# Nanobody mutations at the Gp51 interface

The target is Gp51.

Target sequence: MHAKEIRRNMTEEALSVEFVMRGHPRISLAELSEACRLSQASTEFIIEQMVCFGVARRGAFGRYSLTNEYENGII

Starting nanobody (VHH) sequence: EVQLVESGGGLVQPGRSLTLSCAASGFISSFDVVGWYRQAPGKQRELVAAILRRRIIYADSVKGRFTISRDNAKNSIYLQMNSLRPEDTALYYCAALSAEENRQYWGQGTQVTVSS

Predicted structure:
Amino acid sequence: MHAKEIRRNMTEEALSVEFVMRGHPRISLAELSEACRLSQASTEFIIEQMVCFGVARRGAFGRYSLTNEYENGII
Amino acid sequence: EVQLVESGGGLVQPGRSLTLSCAASGFISSFDVVGWYRQAPGKQRELVAAILRRRIIYADSVKGRFTISRDNAKNSIYLQMNSLRPEDTALYYCAALSAEENRQYWGQGTQVTVSS
């Protein structure tokens, strides 16, 4: 799975999550939901899919970041 | 490589308007998301507005007062800020995400200060 292929298949909602995360490292689910104007349920679904594909990771205190591998185009 | 340059910031009185501009240099035809962030001293950076493929989103604090737009022919992004309040005081950054390049570009920021 390459970063370019992952992004090509992203919904508009997932692109908004990525955009916000690039501007807000270590962001909580609540903050992400608010910034993207998505429900917490939808946001959680999207971010956990991103974790599953190695695009994002869950850090301390339930805060999320994009992985270095994704940001650097390795995956 | 794309560079983003913000302009239009300044000192204004509460209730007044400003238009911020963000000029992109280079090739930007593949931007999937463009937007504006702001950061006040001692606060976290927050999304102000973004243009997606089909949606435009605004922070609750600016809805009805701010309008984001883009002009693809000029490779430019704008933020019209009306009814400015002291809490809008911040450094405003333009940002653009290129899915094709797997890269988000940032400007250096333009200061907006709303004070009597």
């Amino acid at each position: 799975m390459h970063a370019k292929e992952i992004r090509r298949n992203m919904t508009e909602e997932a692109l908004s999550v990525e955009f916000v995360m690039r501007g807000h490292p270590r962001i909580s689910l609540a903050e992400l939901s608010e910034a993207c104007r998505l429900s917490q349920a939808s946001t959680e679904f999207i971010i956990e899919q991103m974790v599953c594909f190695g695009v994002a990771r869950r850090g301390a205190f339930g805060r999320y970041s994009l992985t270095n591998e994704y940001e650097n185009g390795i995956i | 490589e794309v560079q983003l340059v913000e302009s239009g910031g300044g000192l204004v009185q509460p209730g007044r308007s400003l238009t911020l501009s963000c000029a992109a240099s280079g090739f930007i035809s593949s931007f999937d998301v463009v937007g504006w962030y702001r950061q006040a001293p001692g606060k976290q950076r927050e999304l102000v507005a973004a243009i997606l493929r089909r949606r435009i989103i605004y922070a609750d604090s600016v809805k009805g007062r701010f309008t984001i737009s883009r002009d693809n022919a000029k490779n430019s992004i704008y933020l019209q800020m009306n009814s400015l309040r002291p809490e809008d005081t911040a450094l405003y950054y333009c940002a653009a995400l290129s899915a094709e390049e797997n890269r988000q570009y940032w400007g250096q920021g333009t200061q907006v200060t709303v004070s009597s």

All structures and binding outcomes here are predictions from a modeled interface, not measurements.

## CDR3 and CDR2 along the N-terminal part of Gp51

Step 1 introduces p.Asn102Pro and p.Gln104Ala into the binder's CDR3 (numbered sequentially along the chain), and the pair is predicted to boost binding. Asn102 hydrogen-bonds to target Arg7, Arg22 and the backbone of Tyr70. Proline instead rests against target Ala3 and Tyr70 and bonds to Arg22 through its backbone. At position 104, alanine keeps glutamine's contact with target Arg22 but no longer reaches Phe19. The rigid proline ring may steady the loop, although this step cannot separate the mutations. Both are carried forward.

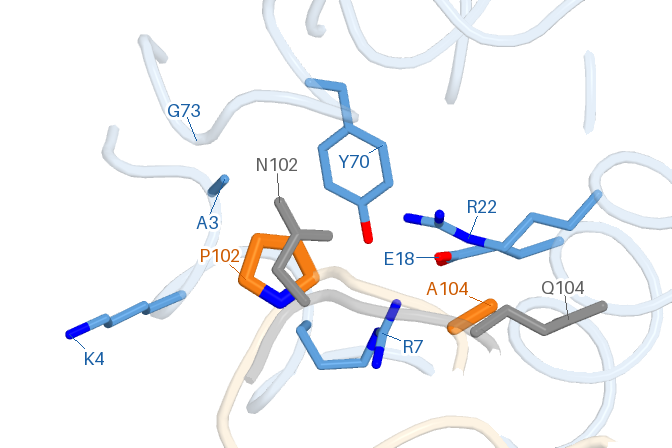
Binder p.Asn102Pro and p.Gln104Ala, with old side chains in gray, new ones in orange, and target residues including Ala3, Arg7, Arg22 and Tyr70 in blue. These views use one predicted model apiece and draw its polar contacts as dashes; the text goes by what most predictions agree on, which may be fewer bonds.

In step 2, p.Arg54His in CDR2 and p.Ser98Asp in CDR3 are together computed to be favorable. Both positions keep their backbone hydrogen bonds, 54 to target Glu12 and 98 to target Arg7, though histidine lacks arginine's packing against Glu12. Binder Arg55 trades a salt bridge with Glu12 for a hydrogen bond to the backbone of target Arg37. An aspartate may suit the positive surroundings of Arg7, but no new salt bridge appears. This variant becomes the best design so far.

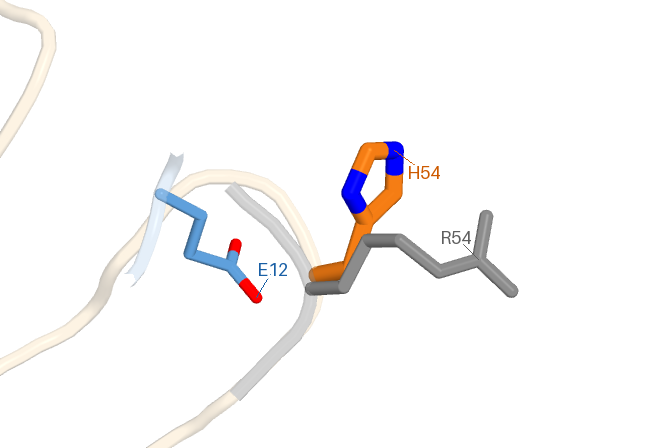
Binder p.Arg54His beside target Glu12.

## The surface around target Phe19 and its flanking loops

Step 3 combines p.Val33Leu and p.Gly35Tyr in CDR1, and the variant is far less likely to bind, by the model. Beforehand, Val33 lies against target Phe19 and Gly35 just grazes it. Afterward, the nanobody cannot be placed reliably, so its new contacts are unknown. Both mutations add bulk and plausibly crowd the space that the phenyl ring occupies. Neither is kept.

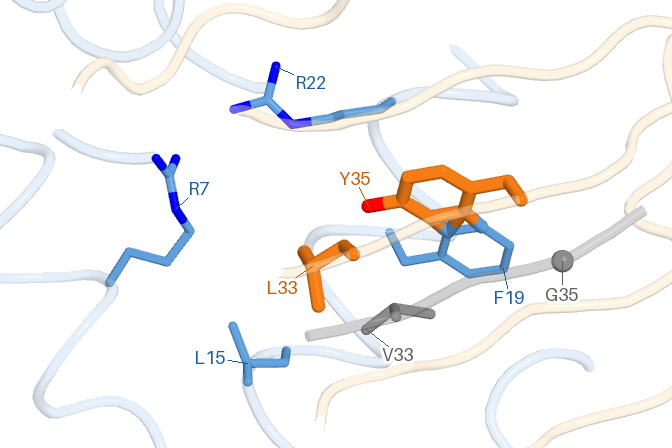
Binder p.Val33Leu and p.Gly35Tyr with target Arg7, Leu15, Phe19 and Arg22.

The mutations of step 4, p.His54Gly and p.Glu101Gln, are predicted to diminish binding greatly. The backbone hydrogen bonds to target Glu12 and Arg7 survive, but neutral Gln101 loses glutamate's salt bridge and packing with target Lys4. CDR2 also loosens: binder Leu52 and Arg53 lose contacts with target Glu12, and Ile57 leaves target Cys36. Glycine's flexibility, the missing charge or both could be responsible, and the step 2 design stands.

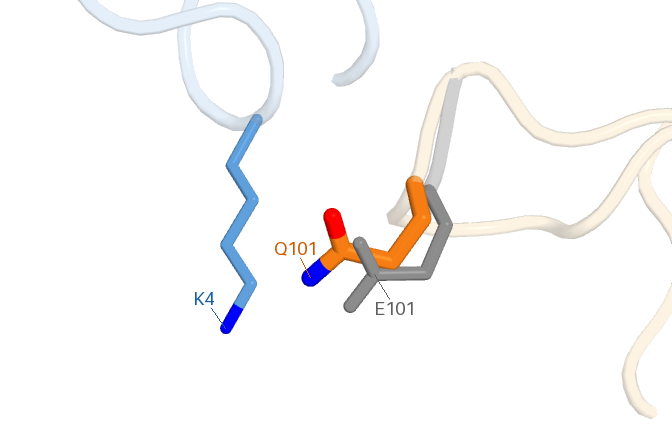
Binder p.Glu101Gln next to target Lys4.

Step 5, p.Asp32Asn in CDR1 with p.Arg103Ser in CDR3, leaves predicted binding essentially unchanged. Asparagine sits against target Leu15 as the similarly shaped aspartate does, and residue 103 stays at the fringe of target Arg7 and Arg22. Binder Gln44 loses a hydrogen bond to target His24, and Ile57 its contact with target Arg37, at no evident net cost. The mutations are not retained.

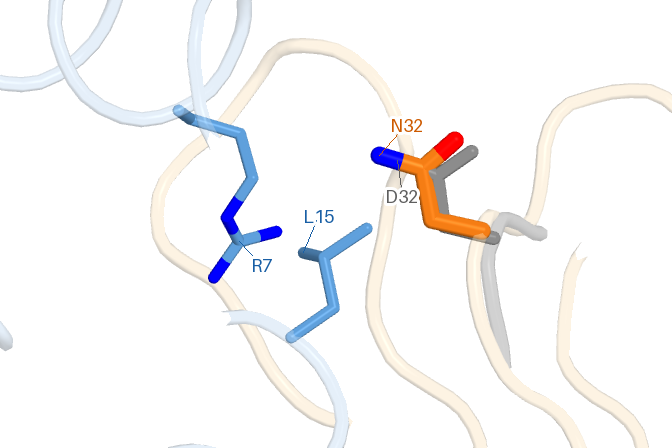
Binder p.Asp32Asn with target Arg7 and Leu15.

In step 6, the single CDR3 mutation p.Glu100Asp is computed to be neutral. Glu100 only skims target Lys4 and Arg7. The shorter aspartate settles against Lys4, while binder Glu101 stops packing there. With the charge conserved, one contact seems simply to replace another, and the best design so far keeps Glu100.

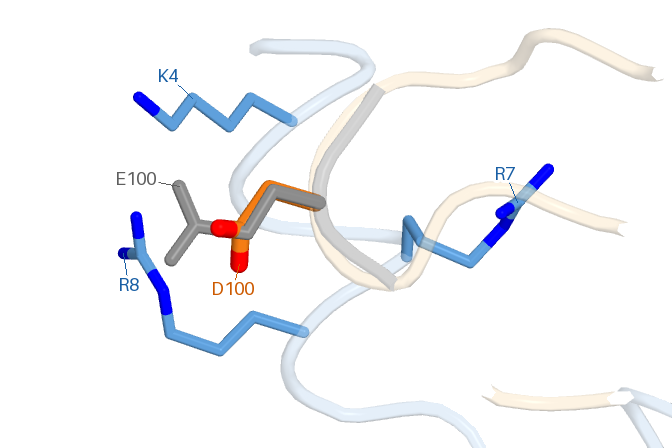
Binder p.Glu100Asp near target Lys4, Arg7 and Arg8.

Step 7 makes p.Ala95Leu and p.Ala99Lys in CDR3, giving a variant about as likely to bind, by the model. Leucine contacts target Phe19 as alanine does, so this side of the ring appears to have some room. Lys99 remains peripheral to target Arg7 and Arg8. At target His24, new contacts from binder Tyr37 and Arg45 replace the Gln44 hydrogen bond. Neither mutation is carried forward.

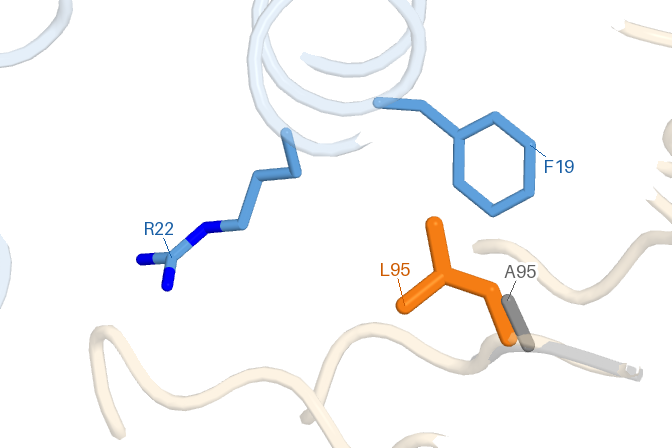
Binder p.Ala95Leu with target Phe19 and Arg22.

The CDR2 pair in step 8, p.Arg53Ser and p.Ile57Trp, is computed to be strongly unfavorable. In the best design so far, Arg53 hydrogen-bonds to the backbone of target Met10, and Ile57 lies across target Cys36 and Arg37. The model finds no dependable arrangement for the variant. Serine may be too short to reach Met10, or tryptophan too large for isoleucine's place, and both are discarded.

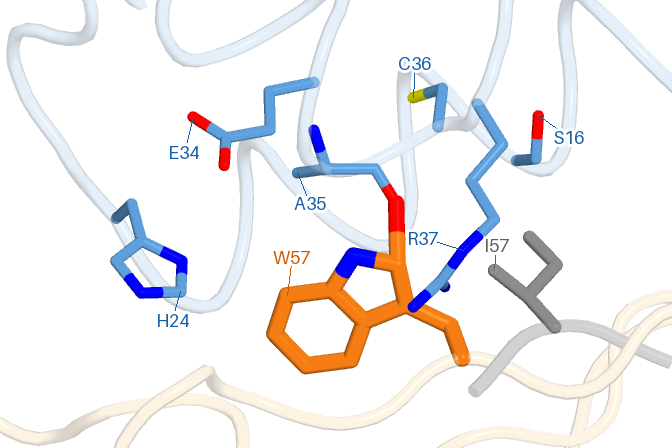
Binder p.Ile57Trp among target residues including Ser16, Cys36 and Arg37.

## CDR3 near target Lys4, Arg7 and Arg22

Step 9 restores a starting residue with p.Pro102Asn, which is predicted to diminish binding. Asparagine keeps the packing against target Ala3 and Tyr70 and regains its hydrogen bonds to Arg7, Arg22 and the Tyr70 backbone. Elsewhere, however, binder Arg55, Ile57 and Glu101 lose contacts with target Arg37, Cys36 and Lys4, respectively. This step isolates position 102 and suggests that proline's restraint on the loop is worth more than additional polar bonds. Pro102 stays.

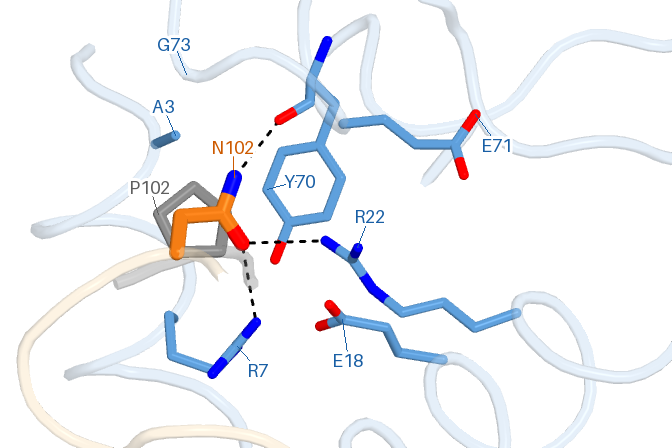
Binder p.Pro102Asn with target residues including Ala3, Arg7, Arg22 and Tyr70.

With the charge reversals p.Glu100Lys and p.Arg103Asp, the step 10 variant is less likely to bind, by the model. Before and after, position 100 only brushes target Lys4 and Arg7, as 103 does Arg7 and Arg22, so direct contacts do not explain the result. Longer-range repulsion between Lys100 and this basic patch is one possibility. The pair is dropped.

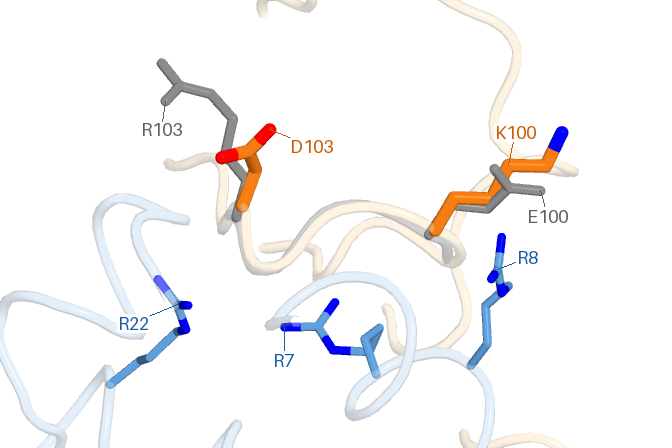
Binder p.Glu100Lys and p.Arg103Asp near target Arg7, Arg8 and Arg22.

Step 11 joins p.His54Tyr in CDR2 to p.Pro102Glu in CDR3 and is computed to be highly unfavorable. His54 normally bonds through its backbone to target Glu12, while Pro102 meets target Ala3, Arg22 and Tyr70. No trustworthy complex emerges for the variant. A cost from losing proline would agree with step 9, even with basic target residues near the new glutamate, but the larger tyrosine may also contribute. Neither mutation is adopted.

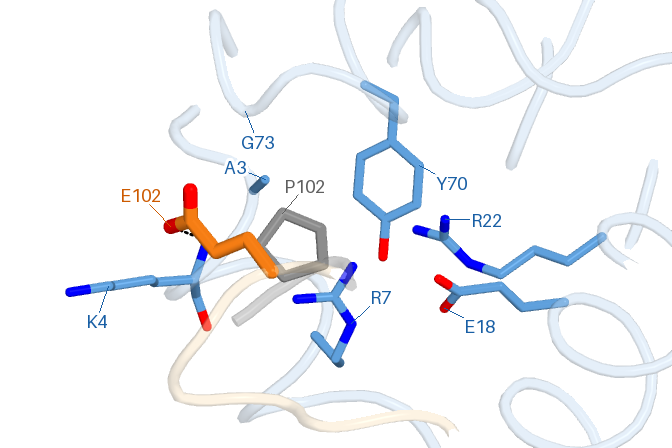
Binder p.Pro102Glu with target residues including Ala3, Arg7, Glu18, Arg22 and Tyr70.

## CDR2 between target Glu12 and Arg37, with accompanying CDR3 sites

In step 12, p.Arg55Lys and p.Ala104Trp are predicted to diminish binding sharply. Arg55 leans on target Glu12 and hydrogen-bonds to the backbone of Cys36 and Arg37, while Ala104 sits against target Arg22. The variant's placement is too uncertain to assign contacts. Lysine keeps the charge but lacks the broad guanidinium group that can span neighboring carbonyls, and tryptophan may not fit beside Arg22. The step 2 design remains the best so far.

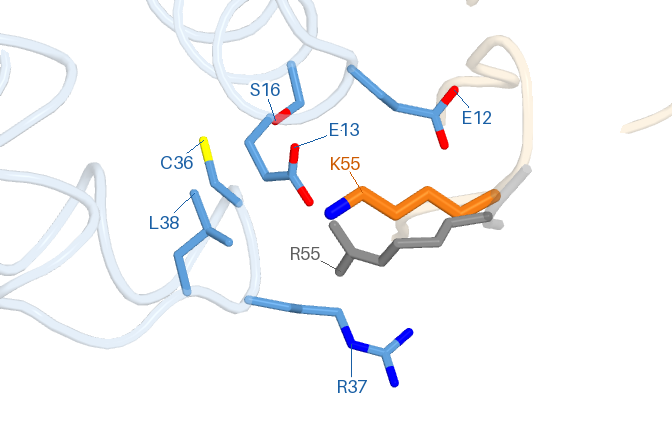
Binder p.Arg55Lys with target residues including Glu12, Ser16, Cys36 and Arg37.

Step 13 makes only p.Leu52Ala in CDR2, and the variant is more likely to bind, by the model. Leucine presses against target Glu12 and Ser16, which alanine hardly reaches. Binder Arg55 now hydrogen-bonds to Ser16 and contacts target Glu13, suggesting that the smaller neighbor frees room for a better-suited polar partner. At target His24, a backbone bond from binder Arg45 replaces the Gln44 bond. Binder Arg53 loses its backbone bond to Glu12, and Glu101 its packing with target Lys4. Ala52 joins the best design so far.

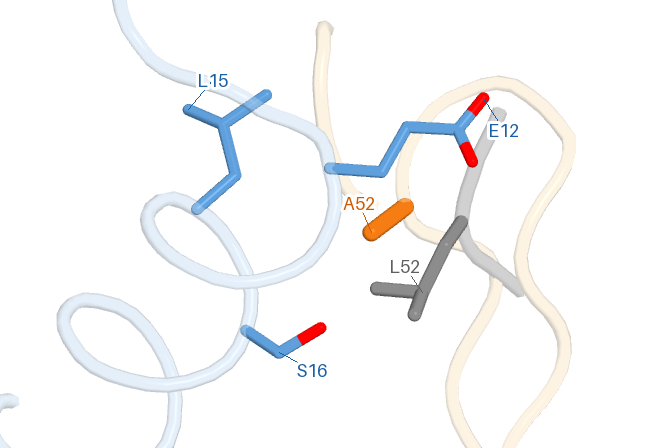
Binder p.Leu52Ala with target Glu12, Leu15 and Ser16.

Together, p.Arg53Val and p.Ile57Asp in step 14 are computed to be markedly unfavorable. Val53 makes a backbone bond to target Glu12 but lacks arginine's bond to the Met10 backbone and its packing against Glu12 and Leu15. Asp57 scarcely meets target Cys36 and Arg37, which isoleucine covers, and binder Arg55 loses its hold on target Arg37 and Leu38. New Glu12 contacts from binder His54 and Arg55 apparently cannot offset these losses, so the pair is rejected.

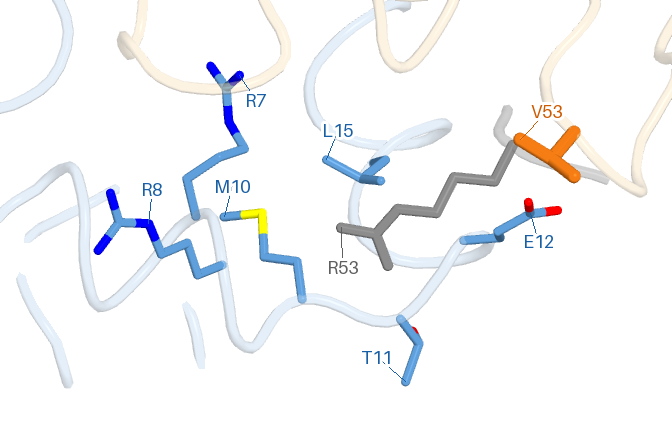
Binder p.Arg53Val with target residues including Met10, Glu12 and Leu15.

Step 15 couples p.Ala52Leu with p.Pro102Gly and is predicted to diminish binding substantially. Leucine returns to target Glu12 and Ser16, undoing step 13. Glycine gives up proline's packing with target Ala3 and Tyr70 and its backbone bond to Arg22, while binder Asp32 and Val33 come away from target Leu15. In light of steps 9 and 13, both mutations probably contribute. Ala52 and Pro102 are retained.

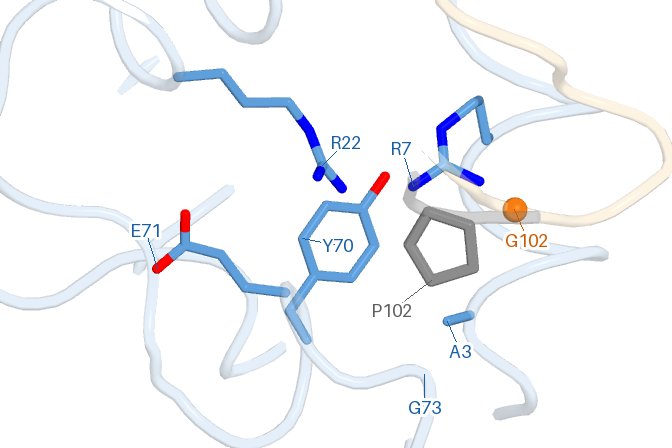
Binder p.Pro102Gly with target residues including Ala3, Arg22 and Tyr70.

Carrying p.Arg53Lys and p.Glu101Tyr, the step 16 variant is much less likely to bind, by the model. Lys53 only grazes target Glu12, without arginine's Met10 backbone bond or Leu15 contact, which suggests that charge alone does not reproduce arginine's role. Tyr101 keeps the backbone bond to target Arg7 and rests on Lys4 but cannot form the salt bridge. Gains elsewhere, including a salt bridge from binder Asp32 to Arg7, do not appear to compensate. Both mutations are set aside.

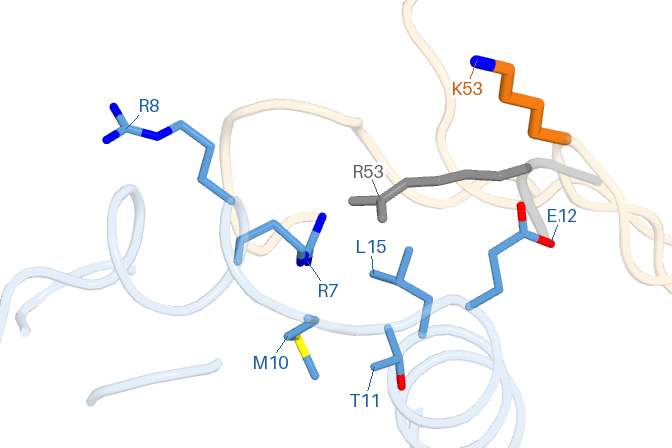
Binder p.Arg53Lys with target residues including Met10, Glu12 and Leu15.

## Binder sites facing target Phe19, Cys36 and Lys4

Step 17 introduces p.Gly35Leu in CDR1 and p.Ala96Lys in CDR3, a combination computed to be very unfavorable. Both original residues are small and lie at the edge of contact with target Phe19, and the variant yields no credible bound structure. As in step 3, a side chain at position 35 may obstruct the ring, although lysine could also bring bulk and charge into a tight space. Neither is kept.

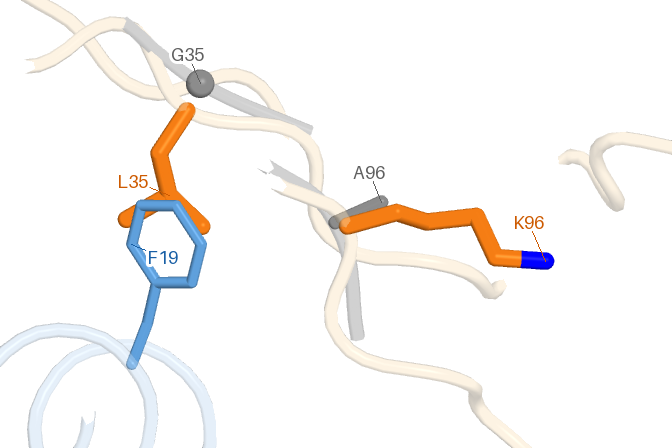
Binder p.Gly35Leu and p.Ala96Lys near target Phe19, with the variant laid onto the earlier design's pose.

In step 18, p.Ile57Gln and p.Glu101Met make no appreciable difference to predicted binding. Glutamine keeps the contact with target Cys36 and exchanges packing against Arg37 for a hydrogen bond to the Ala35 backbone. Methionine preserves the backbone bond to target Arg7 but not the Lys4 salt bridge. That bridge may be dispensable, or glutamine's new bond may offset its loss. The mutations are not carried forward.

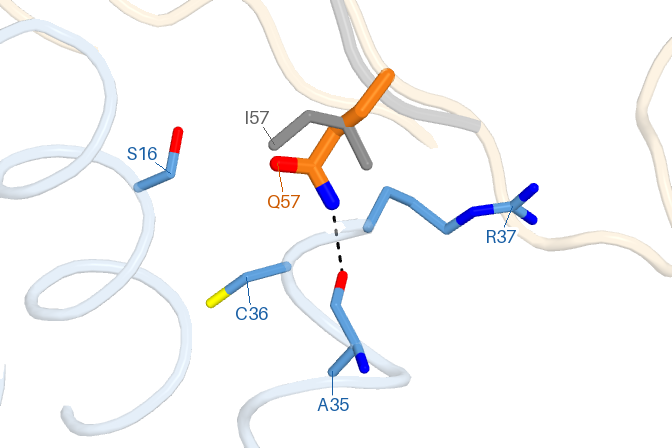
Binder p.Ile57Gln with target Ser16, Ala35, Cys36 and Arg37.

## The whole interface

The best design overall comes from step 13 and carries p.Leu52Ala, p.Arg54His, p.Ser98Asp, p.Asn102Pro and p.Gln104Ala. By the model, it is far more likely to bind than the starting nanobody, and its interface is predicted with confidence.

Final sequence: EVQLVESGGGLVQPGRSLTLSCAASGFISSFDVVGWYRQAPGKQRELVAAIARHRIIYADSVKGRFTISRDNAKNSIYLQMNSLRPEDTALYYCAALDAEEPRAYWGQGTQVTVSS

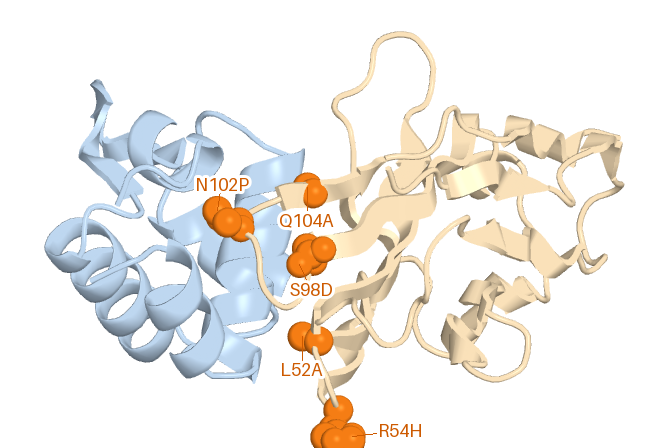
The final complex, with Gp51 in pale blue, the binder in pale orange and side chains that differ from the start as orange spheres.

The predictions favor a largely nonpolar cradle for target Phe19, formed by binder Val33, Tyr37, Leu47, Ala50, Ala95 and Leu97. Leucine appears tolerable at 95, but position 35 seems best left as glycine, since both paired variants that enlarge it fare very poorly.

In CDR2, they favor a small residue at 52 and arginines at 53 and 55, which reach the target backbone at Met10 and at Cys36 and Arg37, respectively. Every variant replacing either arginine, even with lysine, is strongly disfavored, though each carries a second mutation. Position 54 bonds to target Glu12 through its backbone, with histidine in the preferred design. At 57, medium-sized, uncharged isoleucine or glutamine appears acceptable, whereas tryptophan and aspartate occur only in unfavorable pairs.

In CDR3, the predictions favor proline at 102 against target Ala3 and Tyr70, accompanied by a small residue at 104 and an overall acidic stretch from 98 to 101 facing target Lys4 and Arg7. They argue against crowding Phe19, shortening the CDR2 arginines at 53 and 55, and giving up the proline for flexibility or extra hydrogen bonds.